# Side-chain swaps in a minibinder against a DUF4440 protein

The target is a DUF4440 domain-containing protein from Enterobacteriaceae.

Target sequence: MNADVLALLTLETQRQQALVAGDSVRLAALLADDLVHIHSTGMVQGKAGFLEHVVKMGGFVAIERPTPDIRLLGDIALISGETRNVVRSLHDGAERVRHGFSTLVLRRSPQGWQIILSQMTPFAA

Starting binder: SKMAKRVVDFAEEVLEKMGKEKNPFTNLISEVNRLGEDTIELEGEVAKDPSKAGLLQQLKKALRDFRRAVEDKDPSAKQKLKNLLAVLKKVAQ

In silico complex, binder last:
């Protein structure tokens, strides 16, 4: 297995673990300072806003994702594929499944790969 | 419905915060996103009843107008949220 592919698969696992744990410190380490996060509604946040979002809106119970596709383009990588995110509603405690296609764009840095763009495209209901 | 009433309560909370927040277009994006997600889920529930097709179209339009106003940082965003809340209350009846 290519060392970059292994590192990127490891990063995706760490990202899922940080989201489920609500661990903004671990999540921040995976995000570039110039992150663009695009919510399923099309609304956009940068790194600070997204980290705050995870803490205050969080509620990830589980992330069920098949092994994603990985494309290496020199110092840029893409991680893409389906995801089933089980989230707990802040309003009623009910668990809901958010199913869609997750796309991450990453840039190589001295500290390792960092996410510069993240987006989920929800499947139509 | 129980879901509709919860979305109404959250929309009222977001409206109150928008009235108090100096920079709502920056500081309330997470809340606006969550309200949008919840409203879209509610649209799916409303769509199951063909007799509510007119109400569904009102809901879709109100959400679209509110989201566009927020994205454009339009001062009308608060009024668009009030319009959305009015439709949500009809759904909750």
């Amino acid at each position: 297995m290519n060392a970059d592919v292994l590192a990127l698969l490891t990063l995706e696992t760490q990202r899922q673990q940080a989201l489920v744990a609500g661990d903004s410190v671990r999540l921040a380490a995976l995000l570039a300072d110039d992150l663009v996060h695009i919510h399923s509604t099309g609304m956009v946040q940068g790194k600070a806003g997204f980290l705050e979002h995870v803490v205050k809106m969080g509620g990830f119970v589980a992330i069920e994702r098949p092994t994603p596709d990985i494309r290496l383009l020199g110092d840029i990588a893409l991680i893409s594929g389906e995801t089933r995110n089980v989230v707990r509603s802040l309003h009623d405690g009910a668990e809901r499944v958010r199913h869609g296609f997750s796309t991450l764009v990453l840039r190589r840095s001295p500290q390792g790969w960092q996410i510069i763009l993240s987006q989920m495209t929800p499947f139509a209901a | 419905s129980k879901m509709a009433k919860r979305v109404v309560d959250f929309a009222e909370e977001v409206l109150e915060k928008m009235g108090k927040e100096k920079n709502p277009f920056t500081n309330l994006i997470s809340e606006v996103n969550r309200l949008g997600e919840d409203t879209i889920e509610l649209e799916g529930e409303v769509a199951k009843d063909p007799s509510k097709a007119g109400l569904l179209q009102q809901l879709k339009k109100a959400l679209r107008d509110f989201r566009r106003a927020v994205e454009d940082k339009d001062p009308s965003a608060k009024q668009k949220l009030k319009n959305l809340l009015a439709v949500l209350k009809k759904v909750a009846q």

All structures and outcomes here are computed predictions, with no laboratory measurement behind them.

## Around target Lys56 and His91

Trial 1 makes the binder swap Asn27→Phe in helix 2, where the asparagine only grazes target Lys56. The variant ranks about level with the start, which remains the best design so far. Phe27 hydrogen-bonds to Lys56 through its backbone, an interaction that needs no aromatic ring.

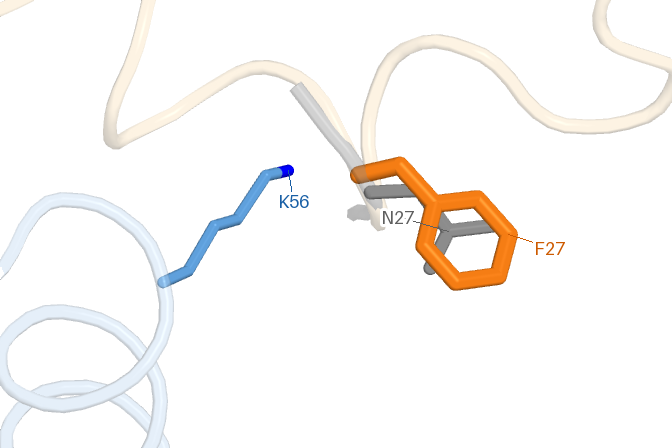
Asn27→Phe near target Lys56, with the old binder laid onto the new pose (old side chain gray, new orange, target residues blue). Each close-up shows one of several predicted models, with close polar atoms joined by dashes; the text goes by what most predictions agree on, which may be fewer bonds.

Trial 2 tries Phe10→Leu in helix 1, replacing a ring that rests on target His91. The ranking hardly moves, and Phe10 stays. The smaller leucine nearly loses touch with His91, suggesting that this packing contributes little.

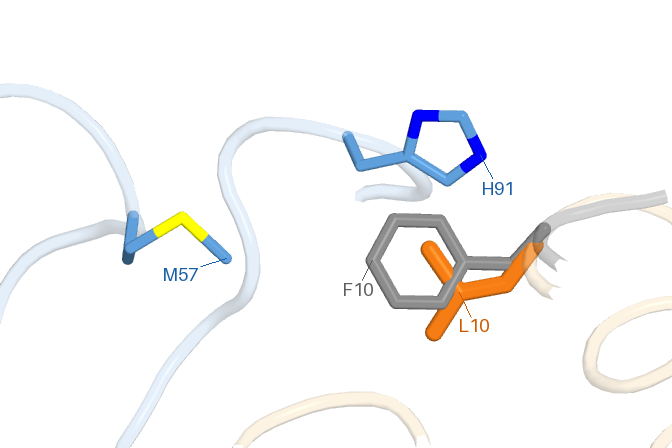
Phe10→Leu with target Met57 and His91.

## The target surface from His39 to Gln45

In trial 3, Ile29→Phe changes a helix 2 residue lying against target Met43 and Gln45. It outperforms the start by a wide margin in silico and is carried forward. Phe29 keeps both contacts and reaches target His39, so the broad ring probably covers this strand surface more fully. Elsewhere, binder Glu13 gains a hydrogen bond to target His91 and binder Ile40 meets target Thr41, while binder Glu37 loses its bond to target Ser40.

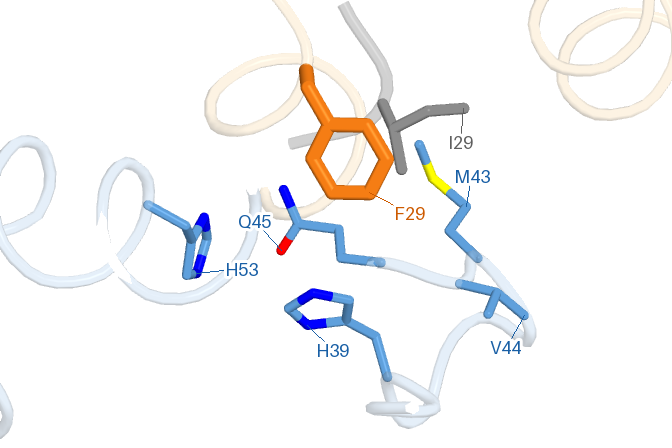
Ile29→Phe among target His39, Met43, Val44, Gln45 and His53.

Trial 4, Phe29→Tyr, adds a hydroxyl to the ring touching target His39, Met43 and Gln45. By the model, binding is about equally likely, so Phe29 remains. Tyrosine trades the His39 contact for packing on target Val44 and a hydrogen bond to its backbone. Aromatic bulk therefore seems to matter more than reaching His39 specifically.

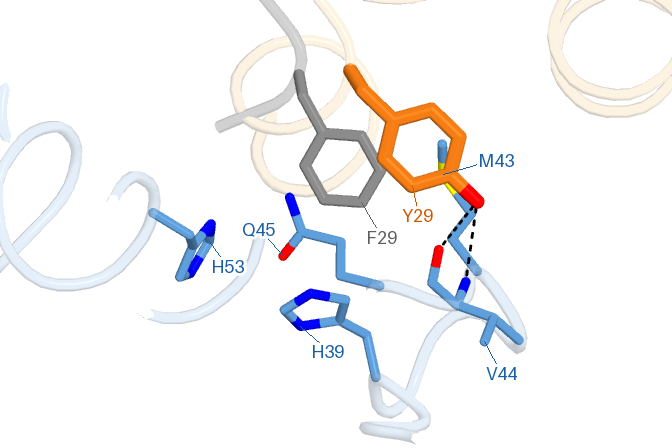
Phe29→Tyr among target His39, Met43, Val44, Gln45 and His53.

Trial 5 is Asn33→Thr in helix 2, where the asparagine hydrogen-bonds to target His39 and Thr41 and touches Met43. It ranks worse than the best design so far and is dropped. Threonine sits against target His39 and His53 but makes neither hydrogen bond, probably because its polar group has too short a reach.

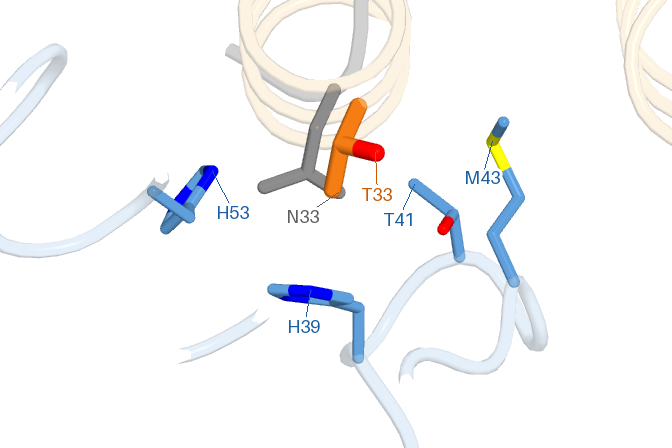
Asn33→Thr with target His39, Thr41, Met43 and His53.

## Target loops and nearby charges

Trial 6 pairs Asp9→Ser in helix 1 with Ile40→Gln in helix 2; the old residues touch target His91 and Thr41, respectively. The pair roughly ties with the best design so far and is not kept. Ser9 has no lasting target contact, while Gln40 still touches Thr41 and hydrogen-bonds to the backbone of target Ser40. The effects may be small or may cancel.

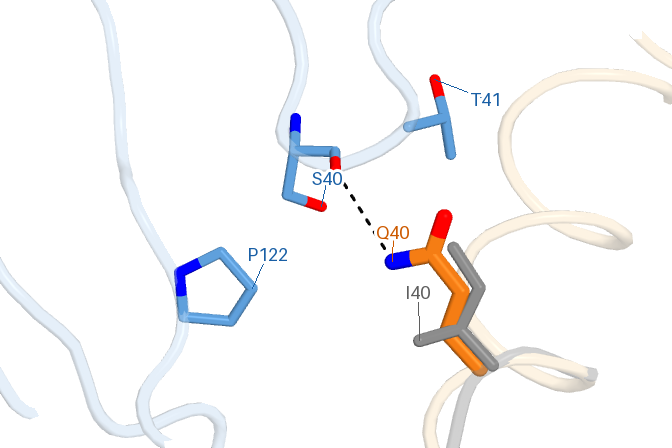
Ile40→Gln beside target Ser40, Thr41 and Pro122.

Trial 7 combines Glu31→Tyr and Asp38→Tyr, replacing helix 2 acids that form salt bridges with target Lys56 and Arg98, respectively. The variant is far inferior by the score, and both acids stay. Tyr31 merely brushes Lys56, while Tyr38 hydrogen-bonds to target Ser89 and lies against Arg96. Binder Ser30 and Arg34 also lose contacts. Removing the charge pairs plausibly explains the drop, though neither swap can be blamed individually.

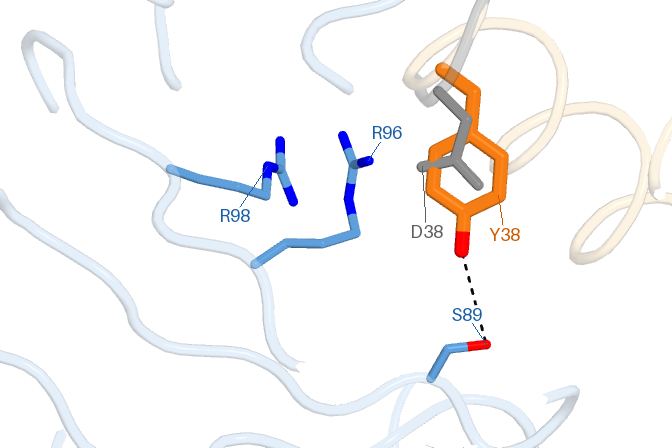
Asp38→Tyr with target Ser89, Arg96 and Arg98.

Trial 8, Glu37→Asp, shortens a helix 2 acid that touches target Thr41 and forms a salt bridge with Arg98. The model rates it less likely to bind, so Glu37 stays. Aspartate retains the bridge and hydrogen-bonds to target Ser40, but leaves Thr41. Charge alone appears insufficient; glutamate's extra length may let it serve both Thr41 and Arg98.

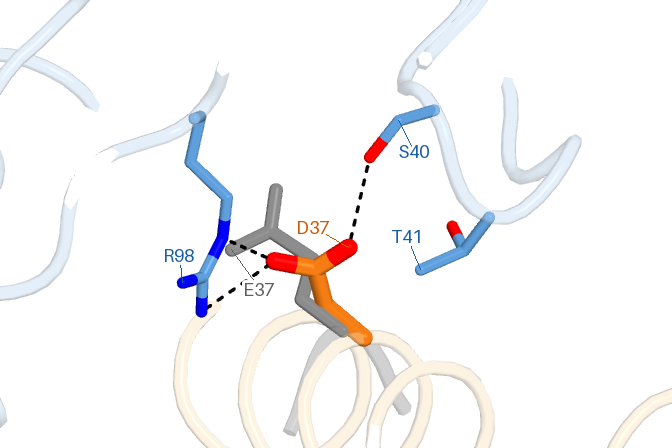
Glu37→Asp with target Ser40, Thr41 and Arg98.

Trial 9 applies Glu37→Tyr to the same contact with target Thr41 and Arg98. It ranks far worse and is set aside. The model cannot place this binder reliably, so there are no trustworthy contacts to explain the result.

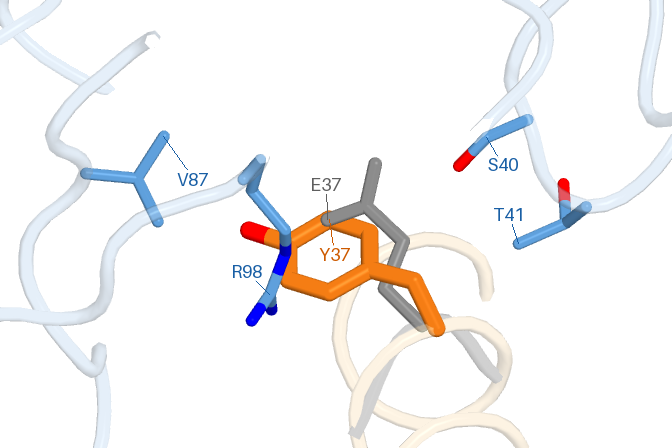
Glu37→Tyr, with the variant laid onto the earlier design's pose, near target Ser40, Thr41, Val87 and Arg98.

In trial 10, Arg6→Asn replaces a helix 1 arginine that pairs with target Asp92 but lies near the similarly positive target Arg96. The ranking is essentially unchanged, and Arg6 remains. Asparagine hydrogen-bonds to Asp92, which, along with reduced repulsion, may offset the lost salt bridge.

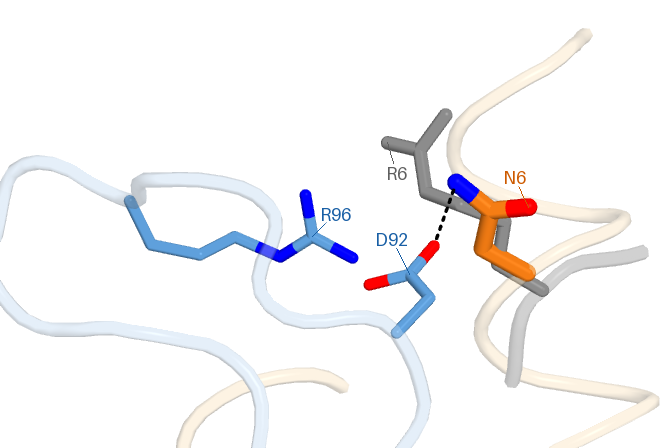
Arg6→Asn near target Asp92 and Arg96.

## Around target Thr41

Trial 11 makes Arg67→Leu in helix 3, where the arginine only skims target Thr41 and Met43. The variant is superior by the score and becomes the best design so far. Leucine settles against Thr41, and binder Glu71 gains a hydrogen bond to the backbone of target Val44. A compact nonpolar side chain probably suits this uncharged patch better than a long, charged one.

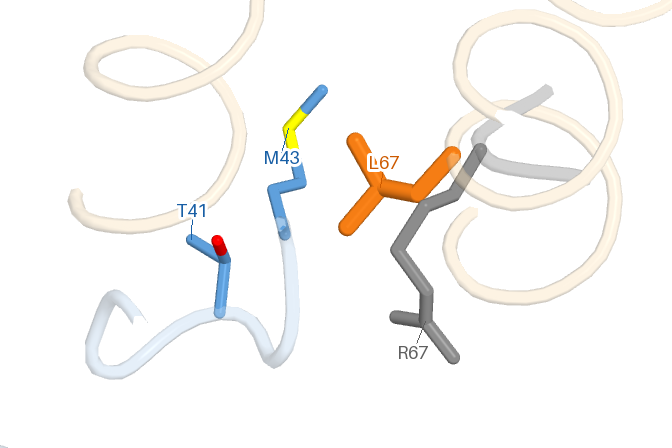
Arg67→Leu beside target Thr41 and Met43.

Trial 12, Gly36→Asn, adds a side chain where helix 2 makes only glancing contact with target Thr41. It underperforms severely in silico, so glycine stays. Asn36 presses on Thr41, and contacts shift elsewhere, with binder Phe10 leaving target His91. The added bulk may keep the helix from seating as before.

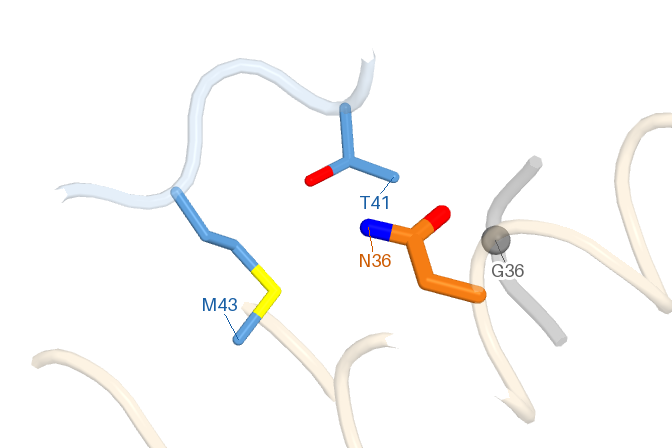
Gly36→Asn beside target Thr41 and Met43.

Trial 13 tests Asn33→Asp at the residue that hydrogen-bonds to target His39 and Thr41. The two versions rank about equally, and Asn33 is retained. Aspartate has nearly the same shape and, unlike threonine, preserves both bonds, suggesting that they matter more than charge here.

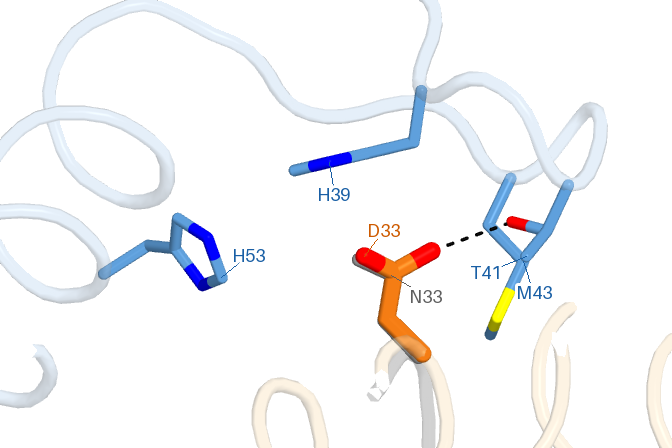
Asn33→Asp with target His39, Thr41, Met43 and His53.

Trial 14 repeats Glu37→Tyr, now alongside Leu67, with the glutamate still contacting target Thr41 and Arg98. It ranks worse than the best design so far and is dropped. The ring lies against target Ser40, Thr41 and Arg98 but cannot form a salt bridge, and binder Glu41 also loses its bridge to Arg98. Taken with the aspartate result, this suggests that position 37 needs both charge and length.

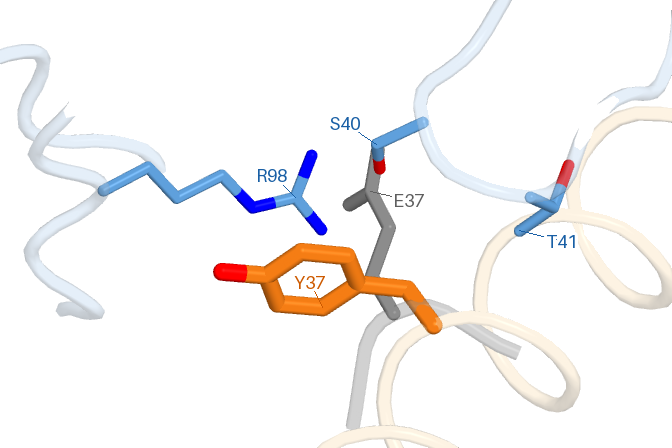
Glu37→Tyr with target Ser40, Thr41 and Arg98.

## The target helix and surrounding loops

Trial 15 joins Met3→Tyr in helix 1 with Ser30→Asp in helix 2. Met3 scarcely reaches target Arg96, while Ser30 hydrogen-bonds to target His53 and touches Lys56. Predicted binding is about as likely as before, and neither swap is kept. Tyr3 rests on Arg96, and Asp30 keeps the His53 bond while adding a salt bridge to Lys56. Losses elsewhere, including binder Glu13's bond to target His91, may balance these gains.

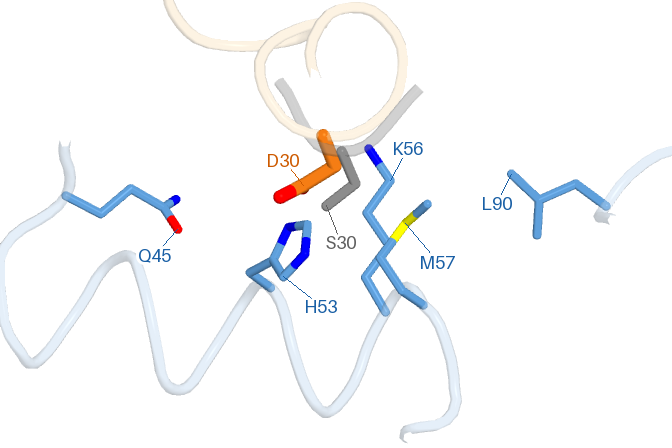
Ser30→Asp among target Gln45, His53, Lys56, Met57 and Leu90.

Trial 16 combines Arg34→Glu in helix 2 with Glu71→Gln in helix 3. Arg34 touches target Met57, Val87 and Leu90 and bonds to the Arg88 backbone; Glu71 bonds to the backbone of target Val44. The pair outperforms the best design so far in silico, and both swaps are kept. Glu34 hydrogen-bonds to target Ser89 and the Leu90 backbone, while Gln71 keeps its bond and adds packing on Val44. Binder Arg6 also gains contacts, including one with target Ser89. An acid may suit this loop region better, but neither swap is tested alone.

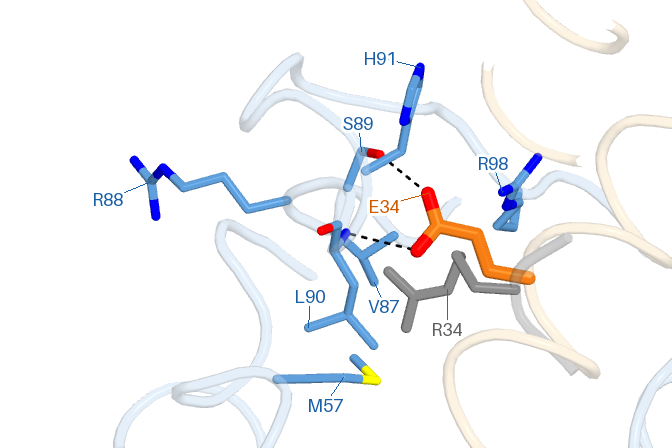
Arg34→Glu with target Met57, Val87, Arg88, Ser89 and Leu90.

Trial 17, Glu13→His, changes a helix 1 residue hydrogen-bonded to target His91. There is little difference by the score, so Glu13 stays. Histidine leans on His91 while binder Asp9 takes up a hydrogen bond to it, possibly compensating.

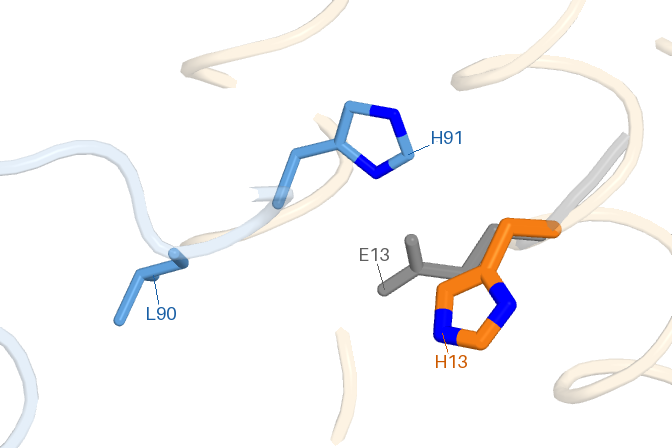
Glu13→His near target Leu90 and His91.

Trial 18 pairs Val7→Ile, at a helix 1 position without persistent target contact, with Ile40→Gln, where isoleucine touches target Thr41. The variant ranks about the same and is not adopted. Ile7 likewise finds no steady partner. Gln40 again keeps Thr41 and bonds to the backbone of target Ser40, perhaps only repaying the cost of shedding water.

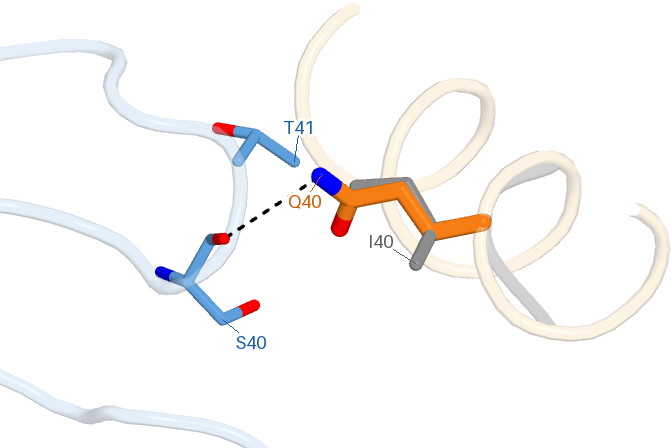
Ile40→Gln beside target Ser40 and Thr41.

## The whole interface

The overall best design carries Ile29→Phe, Arg34→Glu, Arg67→Leu and Glu71→Gln. It ranks far better than the start, and its interface is confidently predicted.

Final binder: SKMAKRVVDFAEEVLEKMGKEKNPFTNLFSEVNELGEDTIELEGEVAKDPSKAGLLQQLKKALRDFLRAVQDKDPSAKQKLKNLLAVLKKVAQ

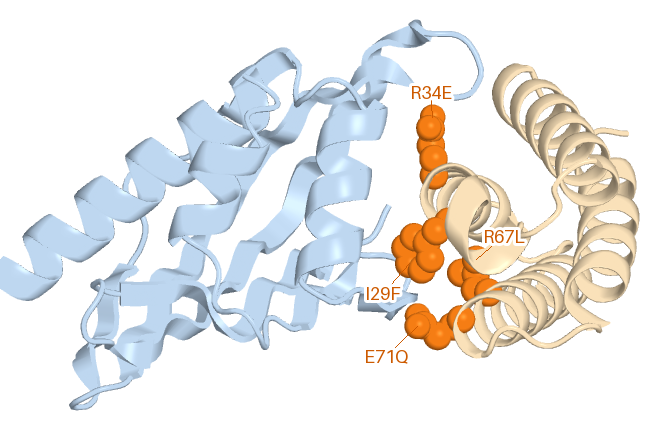
The final complex, with the target pale blue, the binder pale orange and side chains that differ from the start as orange spheres.

The predictions favor an interface carried by binder helix 2. They prefer an aromatic ring at position 29 over target Met43 and Gln45, asparagine or aspartate at 33 to hydrogen-bond with target His39 and Thr41, and glutamate at 37 to span target Thr41 and Arg98. Helix 3 benefits from nonpolar Leu67, which lies on target Met43 in the final model. Binder Glu34 and Gln71 are favored as a pair, as are the acids at 31 and 38 facing the target's positive charges. The helix 1 positions tried appear more tolerant.

The predictions argue against replacing binder Gly36 with a bulkier residue such as asparagine, shortening the polar reach at 33 or 37, or trading helix 2's salt-bridging acids for tyrosine.